The target is exodeoxyribonuclease III from Seriola lalandi dorsalis.

Target sequence: MERIDSSGSLPCGQMERDKNGRWIKIRFTVDKKQWTIMNVYAPNDEVERTQFIRTITHRGKDCDIIMGDFNLKQSTMDVNENCKWRQDMSRTVLQNLLSVNNLCDLWRHQHPKGRDYTRVQSHLGLIKRSRIDLVLVKKMMVGMFNTVRFNLNFLSDHAFIWVGVESKGEERGGVYGILMQTY

Starting binder: MSNEERVRKAAEEAAREESEKIREEVGAEIKPPDIFVDAFEDGDDYIIEVTVALPNGRVRLRRIKLPKEDE

Structure prediction before any mutation:
Amino acid sequence: MERIDSSGSLPCGQMERDKNGRWIKIRFTVDKKQWTIMNVYAPNDEVERTQFIRTITHRGKDCDIIMGDFNLKQSTMDVNENCKWRQDMSRTVLQNLLSVNNLCDLWRHQHPKGRDYTRVQSHLGLIKRSRIDLVLVKKMMVGMFNTVRFNLNFLSDHAFIWVGVESKGEERGGVYGILMQTY
Amino acid sequence: MSNEERVRKAAEEAAREESEKIREEVGAEIKPPDIFVDAFEDGDDYIIEVTVALPNGRVRLRRIKLPKEDE
Repeated sequence: MERIDSSGSLPCGQMERDKNGRWIKIRFTVDKKQWTIMNVYAPNDEVERTQFIRTITHRGKDCDIIMGDFNLKQSTMDVNENCKWRQDMSRTVLQNLLSVNNLCDLWRHQHPKGRDYTRVQSHLGLIKRSRIDLVLVKKMMVGMFNTVRFNLNFLSDHAFIWVGVESKGEERGGVYGILMQTY
Repeated sequence: MSNEERVRKAAEEAAREESEKIREEVGAEIKPPDIFVDAFEDGDDYIIEVTVALPNGRVRLRRIKLPKEDE
């Protein structure tokens, strides 16, 4: 494999960063098509997380994908039996973010009744599993993505998330896949 | 192994390598680095593009060329 530091134009043509380090927005172009992707790292605290999601709700309009650690459990299908189920005010604001930006949870769309997880924890001798890392895509783009895969990352209690792009018959071309790594 | 699987595994390895570099360069107590990986086709190759957003506001780019194989 060849490693190159570009001396010309960077593939990432434009980048915006949150001053608190909670999100980054990257724009890049492949085969004459611009992609805008936001990576998020939501707070663990419920009140802070709710405010964070409200703050980024209007930043999603130009995003094809919003992905990352949302730190919230959307439904009982997204946790295993060792997790306590609790009320979480951030669920409502997440649904508003999806609605306002015409986004959907890609993995859940592909697996309406599935169970799979992105985070593994050990607590008091019990293994807790949850899906708190999300790939949110524009609803109009759902058909261009292949099955999302979660793969173990031995350096993290979060999984890698791979999103494959269907190369034929789609209007959005050029990109073959996207990898998400959270911490 | 399919080409998609080959590309995905190469992307995972590259992301892991860049994560380790950032931890070594900036220490264990800073926020996790923002690493973004996209892959695209270019002729007879796949190009795996790793974008690393550094804490100082700089961006580091790495590109890996992976030959296509018959499936």

All structures and outcomes here are computed rather than measured, with each effect judged by comparing predicted interfaces.

## Mutant 1

Q: In the starting binder, R8 hydrogen-bonds to target N151 and lies against W162 near the like-charged R149, K31 meets target N20 and G21, and F40 touches target V30. What does R8H/K31A/F40N do?

A: It is predicted to be strongly deleterious. No reliable binding arrangement emerges, so the damage cannot be traced to one edit. The starting binder remains the working design.

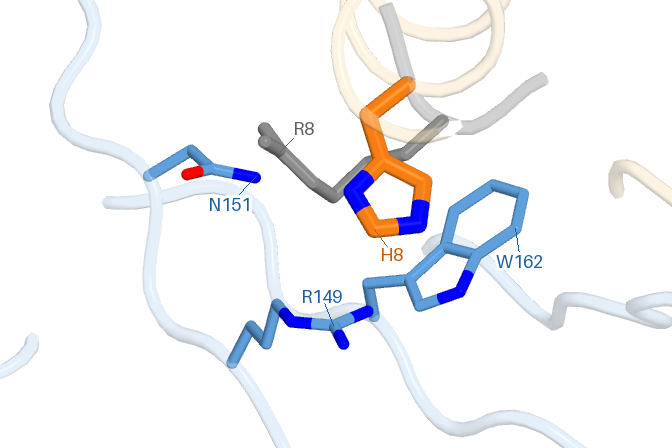
R8H beside target R149, N151 and W162, with the old side chain gray, the new one orange and target residues blue. Only one of the repeated predictions is pictured each time, with dashes for its possible hydrogen bonds; the text counts only contacts that most of the models share.

## Mutant 2

Q: What about A10L/E12F/Y46F? Binder A10 grazes target M1, E12 hydrogen-bonds to target N151 and touches F160 and L179, and Y46 rests on target Y176.

A: The set is predicted to be neutral and is not kept. L10 finds no steady partner, F12 meets target N151, N153 and F160, and F46 retains target Y176, suggesting that this last contact needs no hydroxyl.

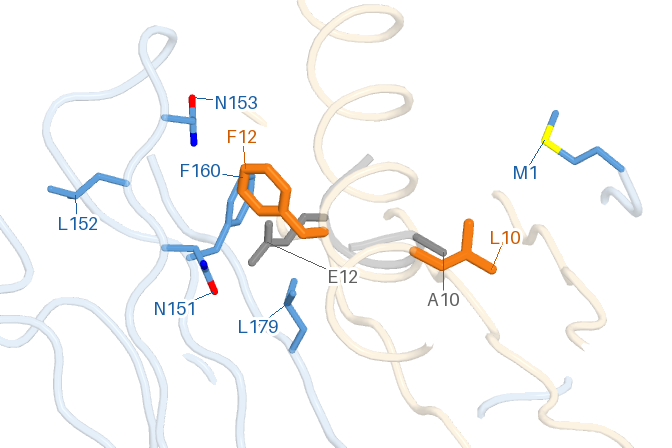
E12F and A10L with target M1, N151, N153 and F160.

## Mutant 3

Q: Binder loop prolines P33 and P55 have no lasting target contacts. How does P33I/P55D fare?

A: It is a far poorer predicted binder, with no dependable placement. Contacts do not explain this, though either proline might help shape its loop.

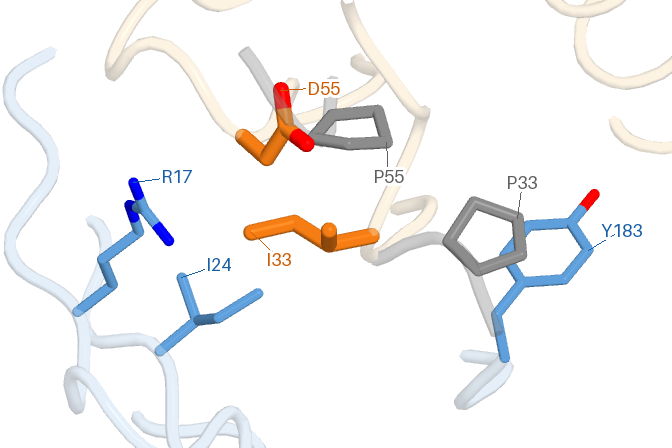
P33I and P55D with target R17, I24 and Y183.

## Mutant 4

Q: Binder S19 hydrogen-bonds to target Q181, D34 brushes target R17 and I24, and V37 pairs its backbone with target L179. What follows from S19A/D34V/V37I?

A: A much poorer predicted binder results. A19 bonds through its backbone to target Y183, and V34 touches target I26 and N39. I37 now pairs with target G177, while binder E4 loses its bonds to target W162 and Y176. The new pairing suggests that the binder's first strand has slipped out of register.

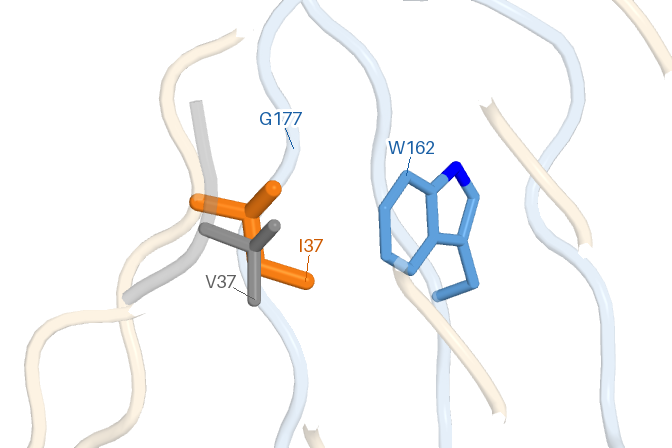
V37I with target W162 and G177, the old binder overlaid on the new pose.

## Mutant 5

Q: How does V7I/E12Y/F36V compare? Binder V7 touches target W162 and Y176, E12 meets target N151, F160 and L179, and F36 sits among target I26, F28, I37 and I178.

A: This combination is predicted to be highly deleterious and yields no trustworthy complex. Valine may be too small for the hydrophobic patch around binder position 36, but that edit is not tested alone.

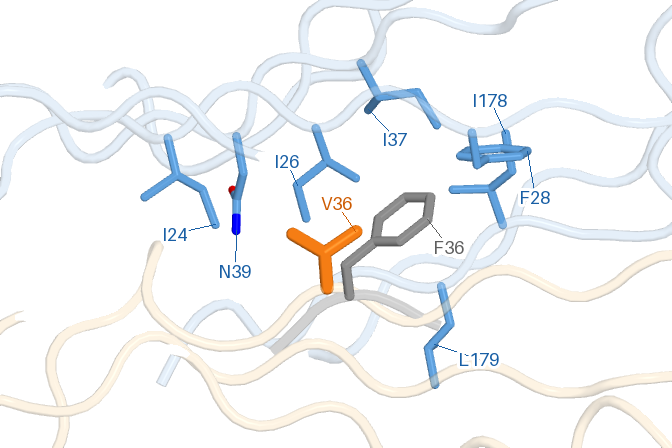
F36V among target I26, F28, I37 and I178.

## Mutant 6

Q: F40, on the binder's first strand, touches target V30, while loop residue D44 has no regular partner. What is the effect of F40L/D44E?

A: The pair is predicted to be beneficial and enters the working design. L40 reaches target V175 as well as V30, binder E41 gains a backbone bond to target G174, and E44 stays free. Leucine may let the strand settle closer while remaining hydrophobic.

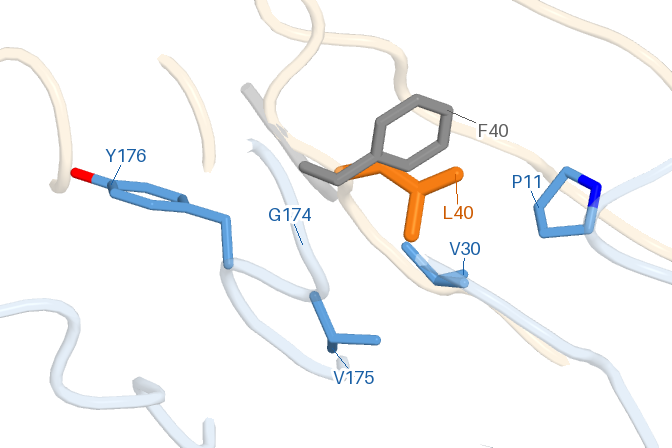
F40L with target V30, G174, V175 and Y176.

## Mutant 7

Q: In the working design, R8 contacts target N151 and W162, and P33 now lies against target N39 and Y41. What does R8E/P33H bring?

A: The mutant is a far poorer predicted binder and cannot be placed reliably. The charge reversal, the altered loop or both could be responsible.

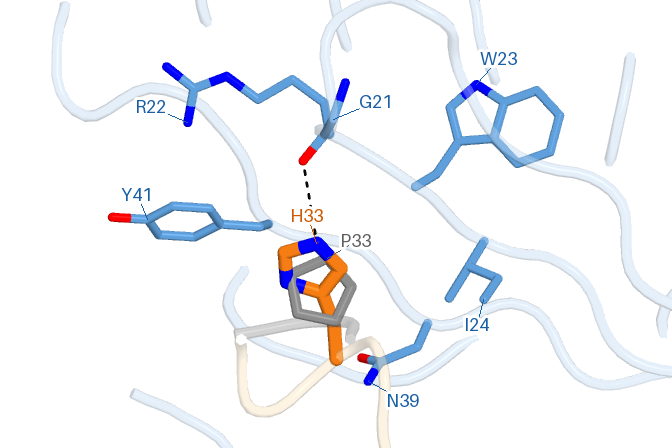
P33H with target G21, R22, W23, N39 and Y41.

## Mutant 8

Q: Binder S19 hydrogen-bonds to target Q181, F36 contacts target I26, F28, I37, M67 and I178, and E41 pairs with target G174 while touching Y176. How does S19T/F36I/E41T fare?

A: It is a far better predicted binder and becomes the working design. T19 rests on target Y183, I36 lies against target I24, I26 and N39, and T41 keeps the backbone pairing. Binder P32 gains target T182, and P33 gains target G21 and R22. Isoleucine and threonine suit strands, and removing the bulky ring may let the adjoining loop nestle in, although no edit can be credited separately.

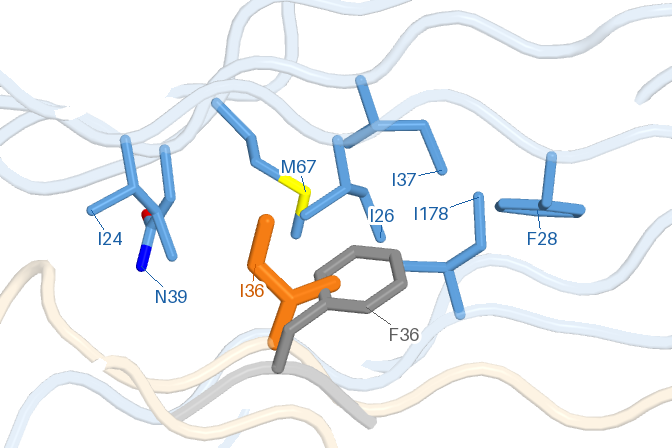
F36I with target I24, I26, F28 and N39.

## Mutant 9

Q: What happens with R6N/V37I? Binder R6 skims target M1, and V37 meets target L179 through both backbone and side chain.

A: The edits are predicted to be deleterious. N6 touches target M1 and I37 holds target L179, but binder P33 and L61 lose their backbone bonds to target N39 and G8, respectively. As in mutant 4, extra bulk at position 37 may disturb the fit elsewhere.

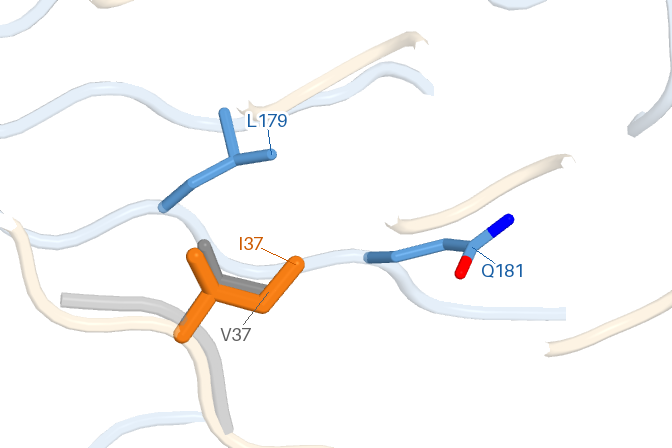
V37I beside target L179 and Q181.

## Mutant 10

Q: Binder P33 is cradled by target G21 to W23 and N39 to Y41, while R63, on the third strand, pairs its backbone with target S6. What does P33Y/R63N do?

A: The predicted effect is strongly deleterious. The binder shifts, Y33 moves to target Y183, and N63 only brushes target S6 and S7. Tyrosine may not fit the proline's niche, and the lost strand pairing may add to the cost.

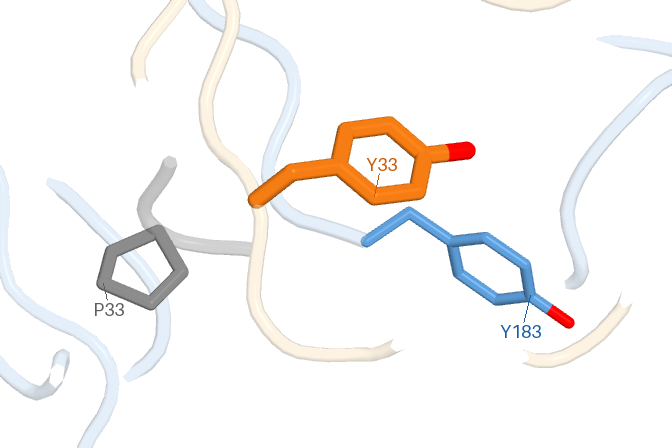
P33Y with target Y183, the old binder overlaid on the new pose.

## Mutant 11

Q: On the binder's third strand, G57 grazes target R17 and I64 leans on target R3. How does G57D/I64L compare?

A: It is a poorer predicted binder. D57 forms no salt bridge with target R17, while L64 adds target M1. Binder P33 loses target G21 and Y41, and L61 unpairs from target G8, losses that may outweigh the new contacts.

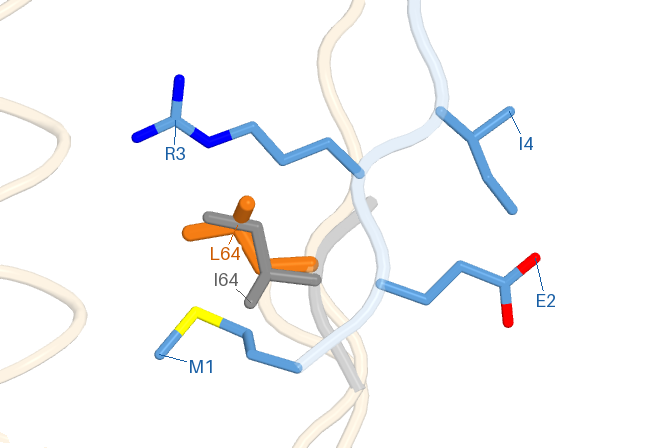
I64L with target M1, E2, R3 and I4.

## Mutant 12

Q: Binder E12 lies against target F160 and L179, L40 touches target V175, and P55 just reaches target R17. What comes of E12R/L40M/P55D?

A: Together they are predicted to be severely deleterious, leaving no credible docking arrangement. P55D also appears in mutant 3, which casts suspicion on it without isolating it.

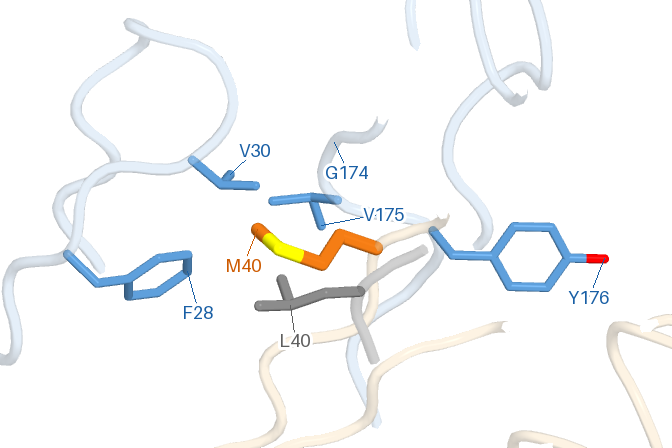
L40M with target F28, V30 and V175, the mutant overlaid on the earlier design's pose.

## Mutant 13

Q: What about P33N/I36M? Binder P33 fills the niche between target W23 and Y41, and I36 contacts target I24, I26 and N39.

A: This is a much poorer predicted binder. M36 keeps those partners and adds target I37. N33 hydrogen-bonds to target G21 but gives up R22, W23 and V40, and binder I35 and L61 lose backbone bonds to the target. A polar side chain may fill the niche less well.

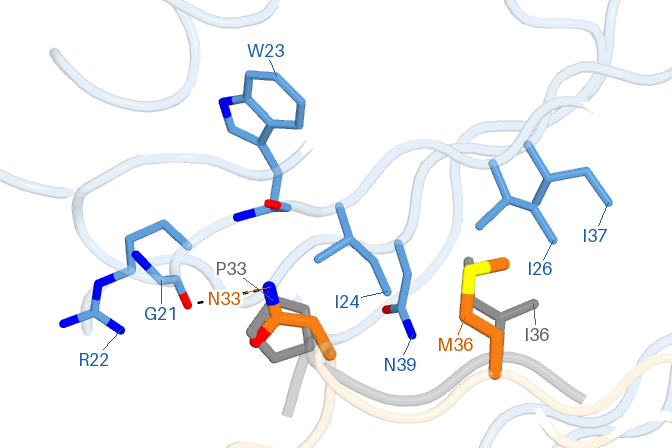
P33N and I36M with target G21, I24, I26, I37 and N39.

## Mutant 14

Q: Binder P33 occupies that same niche, D38 touches target F28, and A39 pairs with the backbone of target Y176 and G177. How does P33L/D38V/A39T fare?

A: The change is predicted to be neutral, so the working design stands. L33 retains most of the niche, V38 adds target V175, and T39 preserves the pairing. Nonpolar leucine seems a workable substitute for proline here, unless the other edits mask a cost.

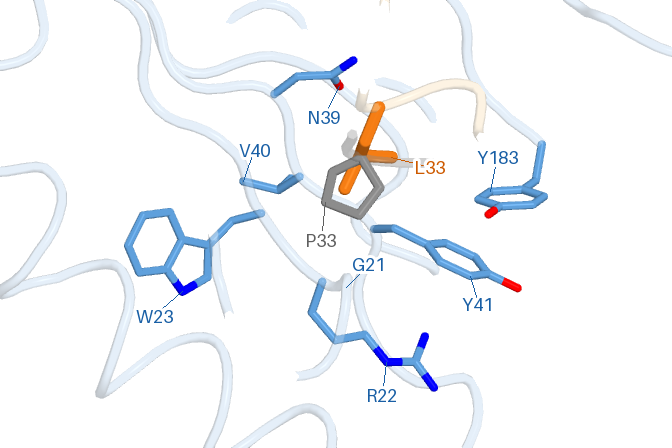
P33L with target R22, W23, N39, V40 and Y41.

## Mutant 15

Q: Binder Y46 rests on target Y176, and R63 pairs with target S6. What is the effect of Y46H/R63K?

A: It is predicted to be very deleterious. H46 still meets target Y176, but the binder moves and K63 loses the pairing, only skimming target R3, I4, L10 and P11. Both replacements of R63 accompany a broken pairing, suggesting that arginine offers more than its charge.

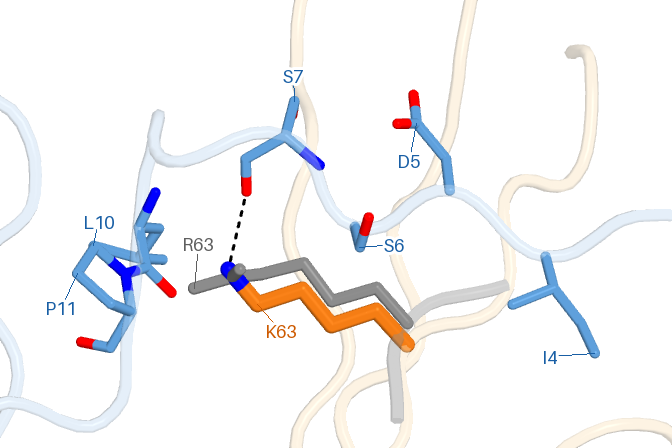
R63K with target I4, S6, L10 and P11.

## Mutant 16

Q: Binder R8 touches target N151 and W162, while R62 forms a salt bridge with target D5 near the like-charged R3. What does R8Y/R62H do?

A: The prediction is neutral, and the edits are not carried forward. Y8 hydrogen-bonds to target N151 and spreads over R149, W162 and L179, while H62 hydrogen-bonds to target R3 and D5. Binder L61 loses its pairing with target G8, perhaps offsetting these gains.

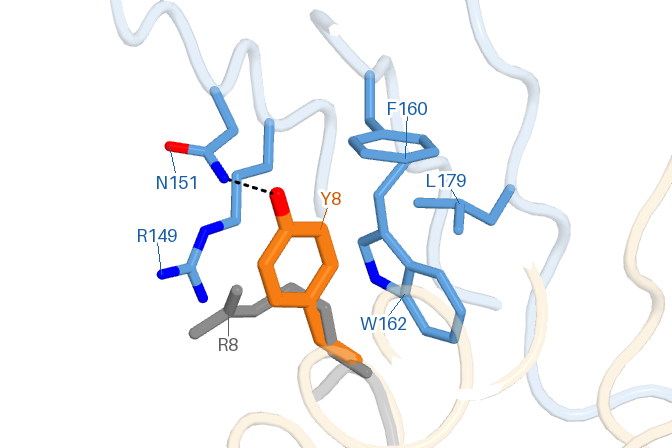
R8Y with target R149, N151, W162 and L179.

## What the target wants

The best design is mutant 8, a far better predicted binder than the start, carrying S19T/F36I/F40L/E41T/D44E.

Final sequence: MSNEERVRKAAEEAAREETEKIREEVGAEIKPPDIIVDALTDGEDYIIEVTVALPNGRVRLRRIKLPKEDE

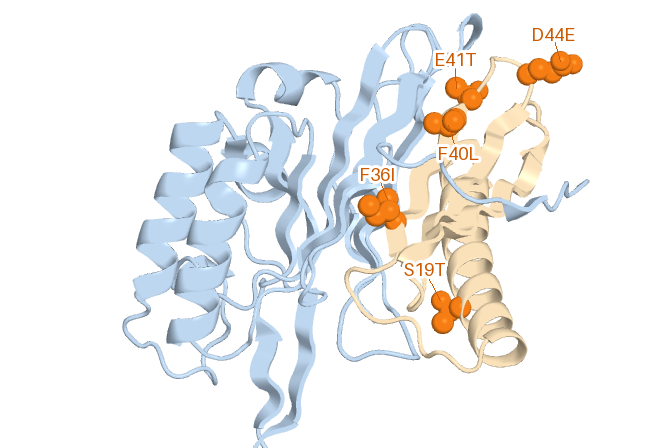
The final complex, with the target pale blue, the binder pale orange and side chains that differ from the start as orange spheres.

The predictions favor backbone pairing along the binder's first and third strands: V37, A39 and T41 with the target stretch from G174 to L179, and L61 and R63 with target G8 and S6. They also favor medium-sized nonpolar side chains, with binder I36 against target I24 and I26, L40 against target V175, and P33 between target W23 and Y41, where leucine appears tolerable. On the binder's helix, E4, V7, R8 and E12 cover target F160, W162 and Y176, with apparent room for tyrosine at 8 or phenylalanine at 12, while T19 meets target Y183.

Because edits always come in groups, the cautions are inferences. The predictions disfavor polar or aromatic residues at binder position 33, isoleucine at 37, aspartate at 55 and replacement of R63. Nor is hydrophobicity sufficient, since mutants with isoleucine at 33, valine or methionine at 36, or methionine at 40 are all far poorer predicted binders. The favored side chains fill their own patch while leaving the loop seated and the strands paired.